# Fitting a minibinder to a thiamine pyrophosphate-binding protein

Start with a glycine. It sits between a proline and a serine in a loop of our target, a thiamine pyrophosphate-binding protein from Hymenobacteraceae, and with no side chain it leaves its backbone open to a partner. Nearby lie a helix with several nonpolar residues and a short strand.

The target: MILQAVIDIAEICARKGVQDVVLSPGSRCAPLTLAFARHPQLRVRTVPDERSAAFIGLGMAQQTGKPVVLVCTSGTAAYNYAPAVAEAFYQNIPLLVLTADRPPEWIDQLDGQTIRQSHIYGGHVKRSLDFPVDATHPDSQWHAARLVNEALNEAYAFPEGPVHSTFAARTFLSRGRRGVCLCF

Our starting binder, 71 residues long: GEYVEETMTKDELIQFAADNGLDLTEDDLGEENLDPEYNYWAFESYEDGTWIVIQASLDDDGNYVVDALVD

All the structures and binding outcomes here are computational predictions, not measured results. The binder lays its strands across the target's G26 loop, the helix from A30 to R38, and the strand around T46. At each step, a script changes the best design so far, which we call the baseline.

## The glycine loop and the neighboring helix

Step 1 makes two changes, Y38→F and E44→A. The binder's Y38, in a loop, rests on target L3, while E44, on strand 2, hydrogen-bonds to the backbone of target G26. The pair is inferior by the score, and the model cannot place it with confidence. Alanine cannot make that side-chain bond, but either change could be responsible.

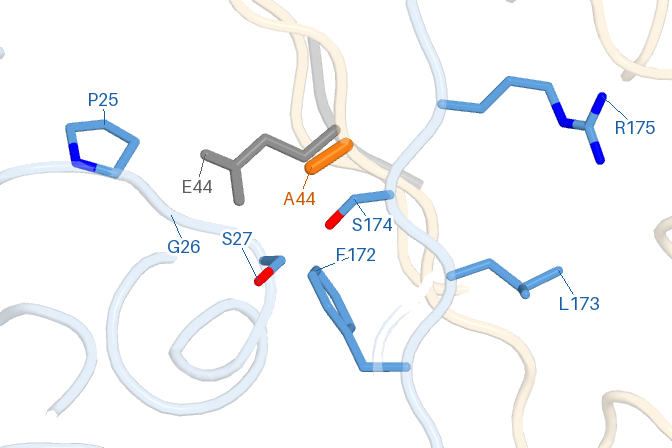
E44→A near target P25, G26 and S27, with the old side chain gray, the new one orange and target residues blue. Each close-up shows one of several predicted models, with close polar atoms joined by dashes; some don't hold up in repeat predictions, and the text doesn't count them.

Step 2 is Q55→M, on strand 3, where the glutamine hydrogen-bonds to the backbone of target M1. We get a predicted gain, and M55 enters the baseline. The methionine lies against target I2, A30, P31 and L34. These are all nonpolar, so a flexible, greasy chain probably suits them better than an amide does.

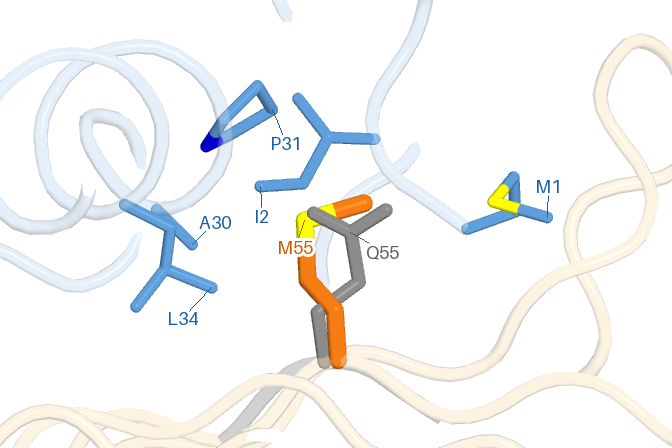
Q55→M among target M1, I2, A30, P31 and L34.

Step 3 combines D23→E and A42→R. The binder's loop residue D23 only grazes target R175, and A42, on strand 2, touches target F172. The predicted loss is large, with no reliable pose. A long, charged arginine may not fit where alanine sits, though it is not tested alone.

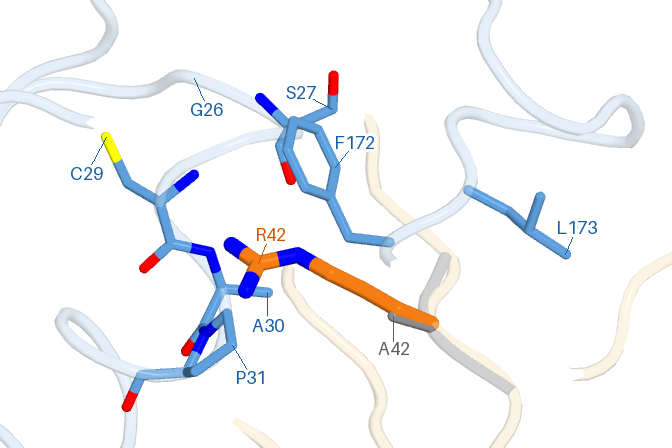
A42→R, laid onto the earlier pose, near target P31, F172 and L173.

Step 4 tries W51→F. This strand 3 tryptophan spreads over target L23, S24, P25, T33 and T46. By the score the variant is far inferior, and its placement is uncertain. The smaller ring plausibly leaves part of that broad patch uncovered.

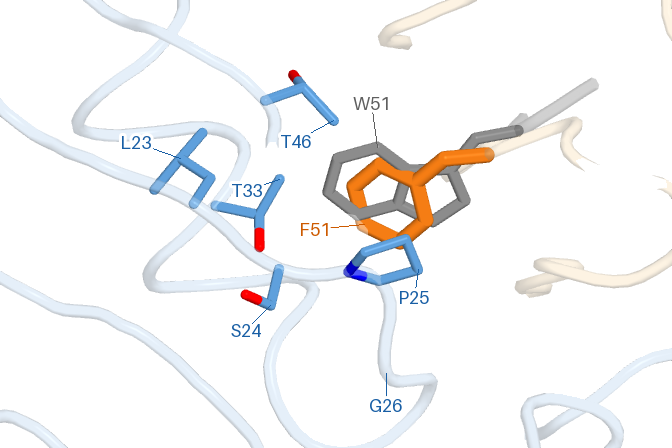
W51→F, laid onto the earlier pose, beside target L23, P25, T33 and T46.

In step 5 we have Y3→E and E44→S. The binder's Y3, on strand 1, covers target L34, A37 and R38, and in this baseline E44 bonds to the backbones of target G26 and S27. A large predicted loss follows, again without a trustworthy pose. Losing the ring's cover on the helix, the glutamate's reach to the loop, or both could explain it.

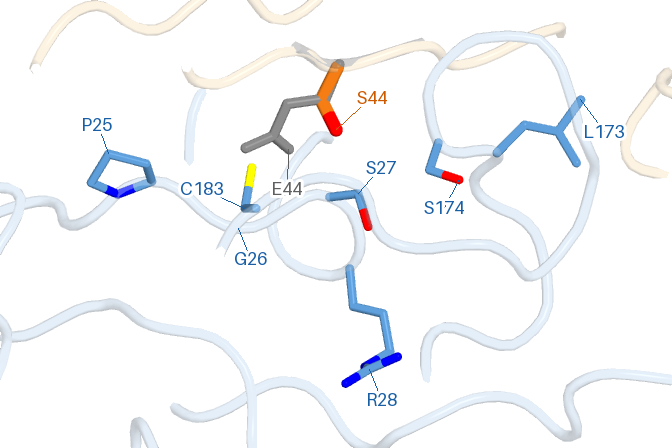
E44→S, laid onto the earlier pose, near target G26 and S27.

Step 6 pairs D23→E with L34→W, both in binder loops. D23 brushes target R175, and the binder's L34 has no lasting contact. This design is inferior by the score. E23 forms a salt bridge with target R177 and W34 finds no steady partner, while the pose shifts and E44 loses its bond to target S27. A new salt bridge evidently does not guarantee a better design.

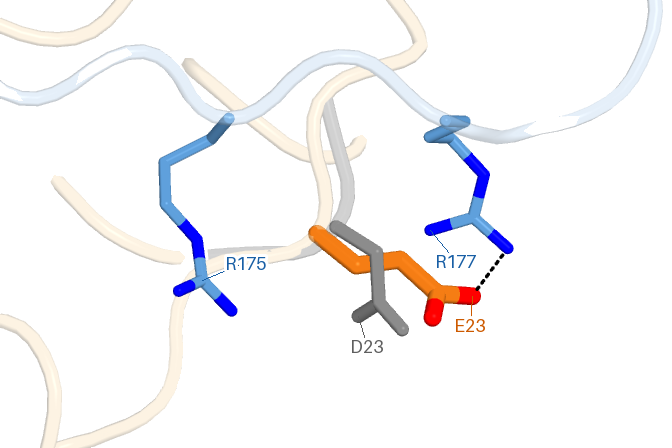
D23→E with target R175 and R177.

## Where the helix meets the strand

Step 7 brings back W51→F, now with L69→F. W51 covers the patch around target P25, and L69, on strand 4, touches target A37. The result is a large predicted gain, and both changes join the baseline. F51 keeps target L23, P25, T33 and T46, while F69 reaches V44 as well as A37. The binder's D71 gains a bond to the target's T46 backbone, although the bonds from E44 to target S27 and from S57 to target M1 disappear.

Compare that with step 4, where F51 alone fares badly on the same baseline. Adding F69 turns the result around, perhaps by filling space that the smaller ring frees. We never see F69 alongside W51.

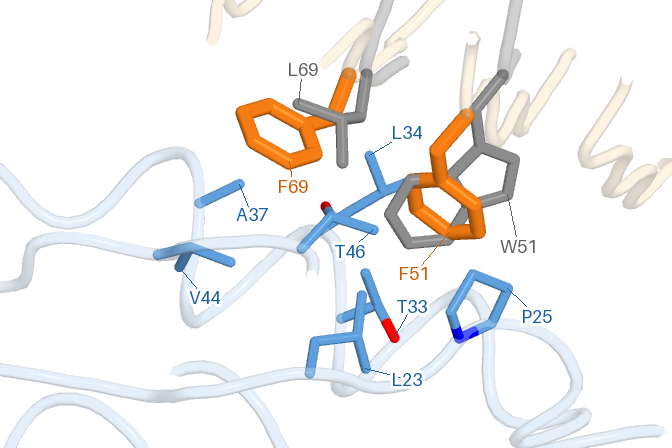
W51→F and L69→F against target L23, P25, T33, A37, V44 and T46.

Step 8 makes E44→R and M55→I. E44 holds the target's G26 backbone, and M55 lies on target A30, P31 and L34. This comes out far inferior by the score. The binder adopts a different pose, with R44 against target F184 and I55 no longer touching P31. Charge reversal and a shorter, branched chain are both suspects.

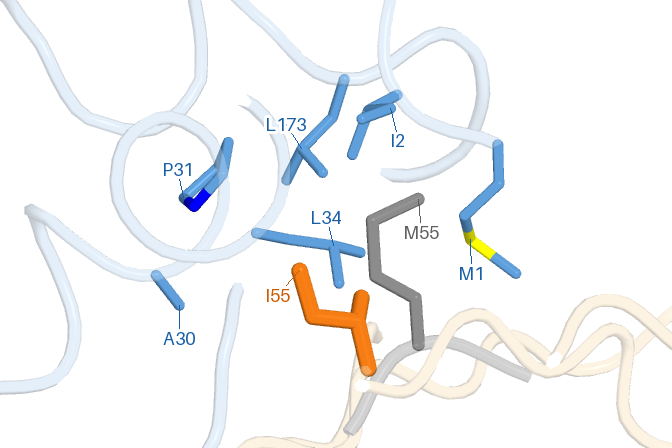
M55→I near target A30, P31 and L34.

Step 9 takes V53→L and D71→Q. V53, on strand 3, touches target A30 and L34, and D71, on strand 4, bonds to both side chain and backbone of target T46. The model returns a predicted loss. Yet L53 adds target T33, and Q71 keeps the T46 bonds and adds one to the V44 backbone. These contacts do not explain the result.

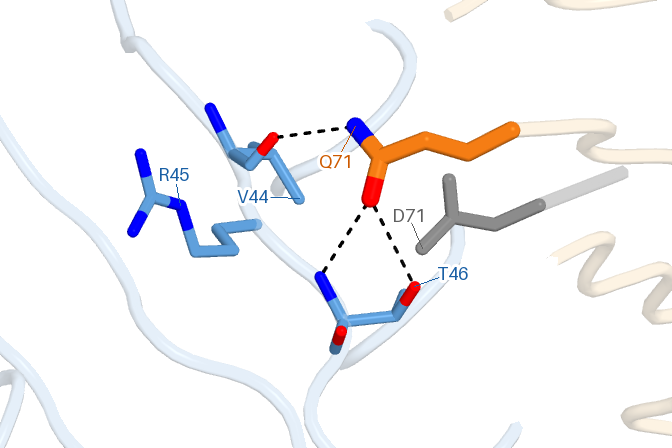
D71→Q beside target V44, R45 and T46.

Step 10 is A68→F, at a strand 4 position that just skims target L34. The variant is inferior to the baseline by the score. The ring still only skims L34, and the pose shifts, with M55 losing target A30 despite new contacts elsewhere. The added bulk seems to disturb the fit without supplying much packing itself.

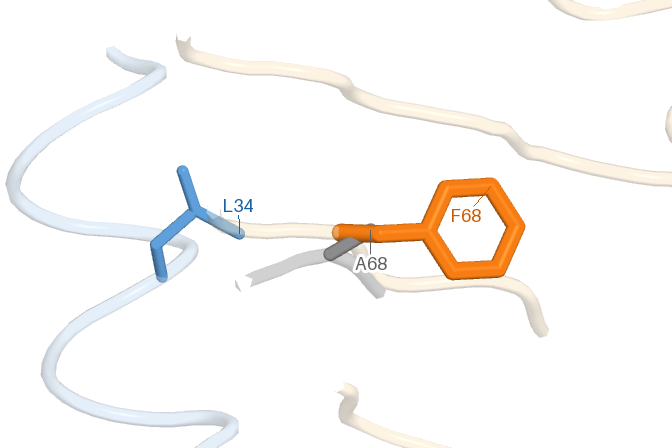
A68→F near target L34.

Step 11 changes two strand 2 residues, Y40→W and E44→F. Y40 lightly contacts target P31 and F172 to S174, while E44 bonds to target G26. Together they give a predicted loss. In a different pose, W40 bonds to target S27 and packs widely around it, and F44 lies on target P25, G26, A30 and T33. This packing apparently fails to make up for the arrangement it replaces.

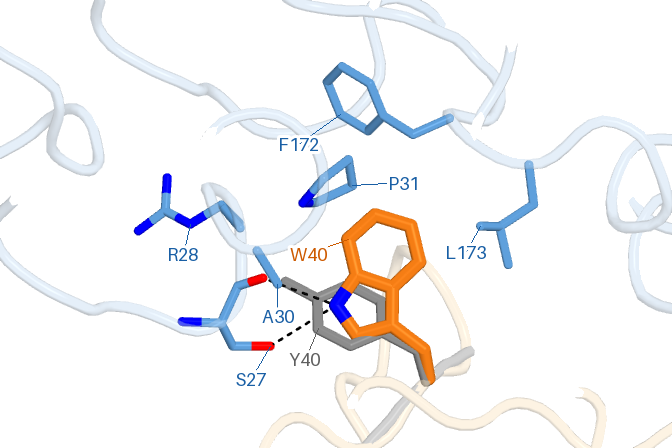
Y40→W near target S27, R28, P31 and F172, with the old binder laid onto the new pose.

Step 12 applies D23→I and F69→L. D23 has no stable partner in this baseline, and F69 rests on target A37 and V44. We see a large predicted loss and no dependable pose. Despite the accompanying change, this echoes step 4: F51 with L69 again fares badly, suggesting that F51 needs the larger neighbor.

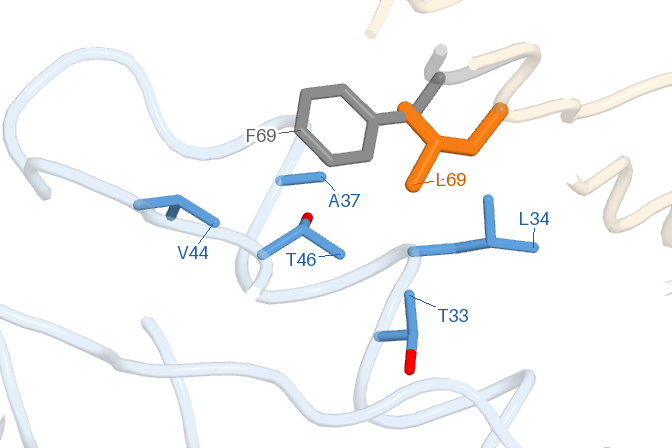
F69→L near target A37, V44 and T46.

## The rim and the surrounding loops

Step 13 is E37→Q, in a loop, with E47→K, on strand 2. Neither glutamate touches the target consistently. The design is superior by the score, and both changes are carried forward. Q37 only brushes target T136, and K47 has no steady partner, so contacts tell us little. Making a very acidic binder less negative may help, but that is a guess.

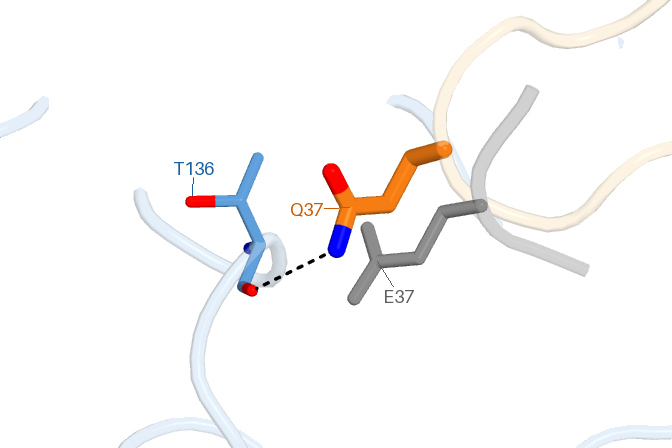
E37→Q near target T136.

Step 14 combines S57→V and D71→E. S57, on strand 3, is in faint contact with target M1, and D71 makes its bonds to target T46. The predicted loss is a large one. V57 meets target L173, E71 keeps the bonds and adds target R45, and the pose shifts. A longer acid might keep those bonds only by displacing the binder, though V57 could equally be the cause.

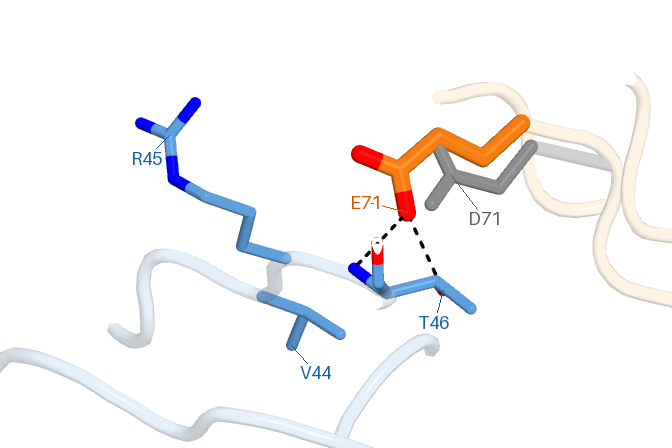
D71→E beside target V44, R45 and T46.

Step 15 makes Y38→L and F51→I. Y38 lies on target L3 and T171, and F51 on target L23, P25 and T46. The score puts this variant far below the baseline. L38 loses T171, I51 loses L23, and in the shifted pose E44 lets go of target G26. Both replacements probably cover too little surface, and we cannot divide the blame.

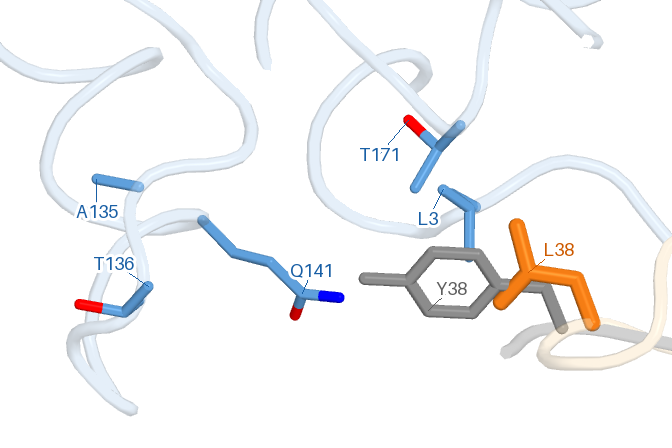
Y38→L near target L3 and T171.

Step 16 tests E44→M by itself. Here E44 bonds to the target's G26 backbone and also pairs, backbone to backbone, with target C181. The outcome is a large predicted loss. M44 packs against target P25, G26 and A30, but the binder shifts, and Y38, F51 and M55 each lose a partner. This isolates position 44: the glutamate's bond likely holds the pose in a way that nonpolar packing cannot.

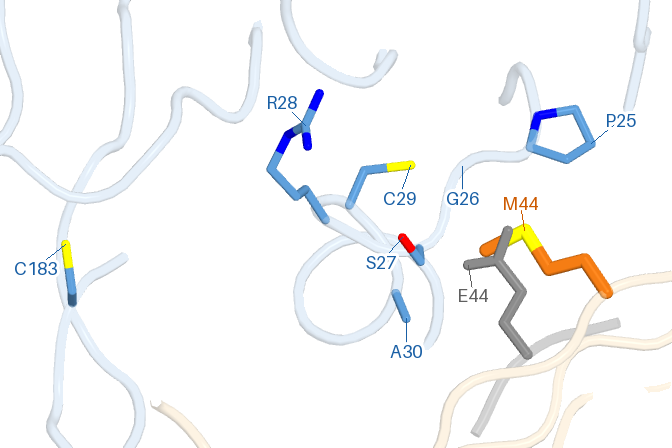
E44→M beside target P25, G26 and A30.

Step 17 is Y40→P, where the tyrosine makes only glancing contact with target P31 and R170. By the score, the variant is far inferior. The pose moves, leaving P40 lightly touching target C181 and L182. Proline lacks a backbone NH and restricts the chain, so it may distort strand 2, which also carries E44.

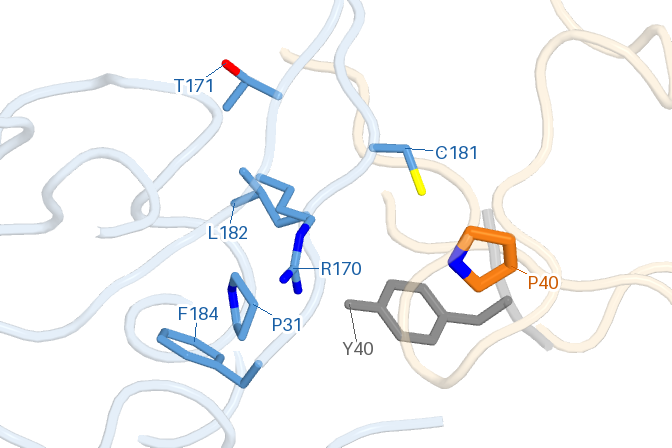
Y40→P near target P31, R170, C181 and L182.

Step 18 is D23→W. In this baseline, the binder's D23 makes a hydrogen bond through its backbone to target R177. The change brings a predicted loss. W23 has no lasting contact and the pose shifts, perhaps because the bulky ring unsettles the loop that presents that backbone.

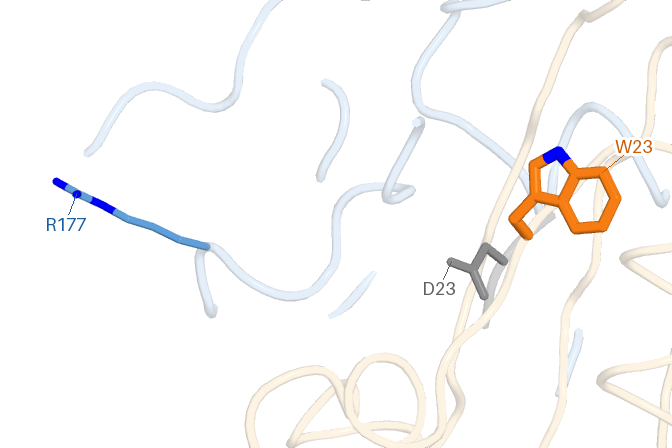
D23→W near target R177.

## What the target asks of a binder

The best design is the one from step 13. It carries E37→Q, E47→K, W51→F, Q55→M and L69→F, is far superior to the start by the score, and has a confidently predicted interface.

Its sequence: GEYVEETMTKDELIQFAADNGLDLTEDDLGEENLDPQYNYWAFESYKDGTFIVIMASLDDDGNYVVDAFVD

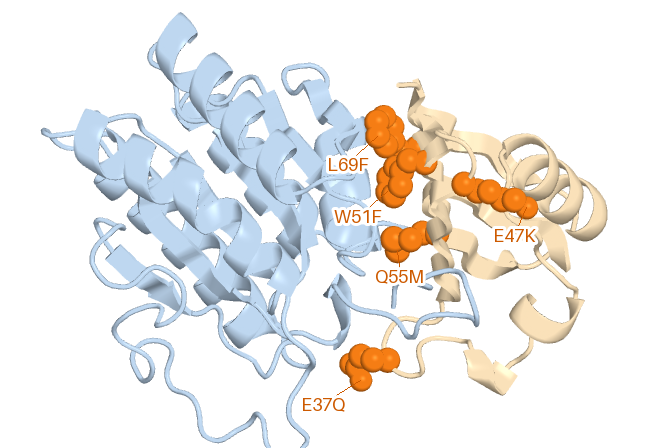
The final complex, with the target pale blue, the binder pale orange and the side chains that differ from the start as orange spheres.

The predictions favor a nonpolar center. Methionine at binder position 55 covers target A30, P31 and L34, with V53 alongside. Phenylalanines at 51 and 69, taken together, span the surface from target L23 and P25 to A37 and V44. Tyrosines at 3, 38 and 46 extend the cover to the target's helix, L3 and P48, although none is tested alone.

Around that center, the predictions favor keeping the polar anchors, with the clearest case for glutamate at 44, bonded to the target's G26 backbone. Aspartate at 71 holds target T46, and the binder's D23 and D28 meet target R177. Less negative charge at 37 and 47, taken as a pair, is also favored.

The predictions argue against replacing E44, against F51 without F69, against proline at 40, and against bulky rings at 23 or 68. They also caution against chasing extra contacts, which here often come with a displaced binder and a predicted loss.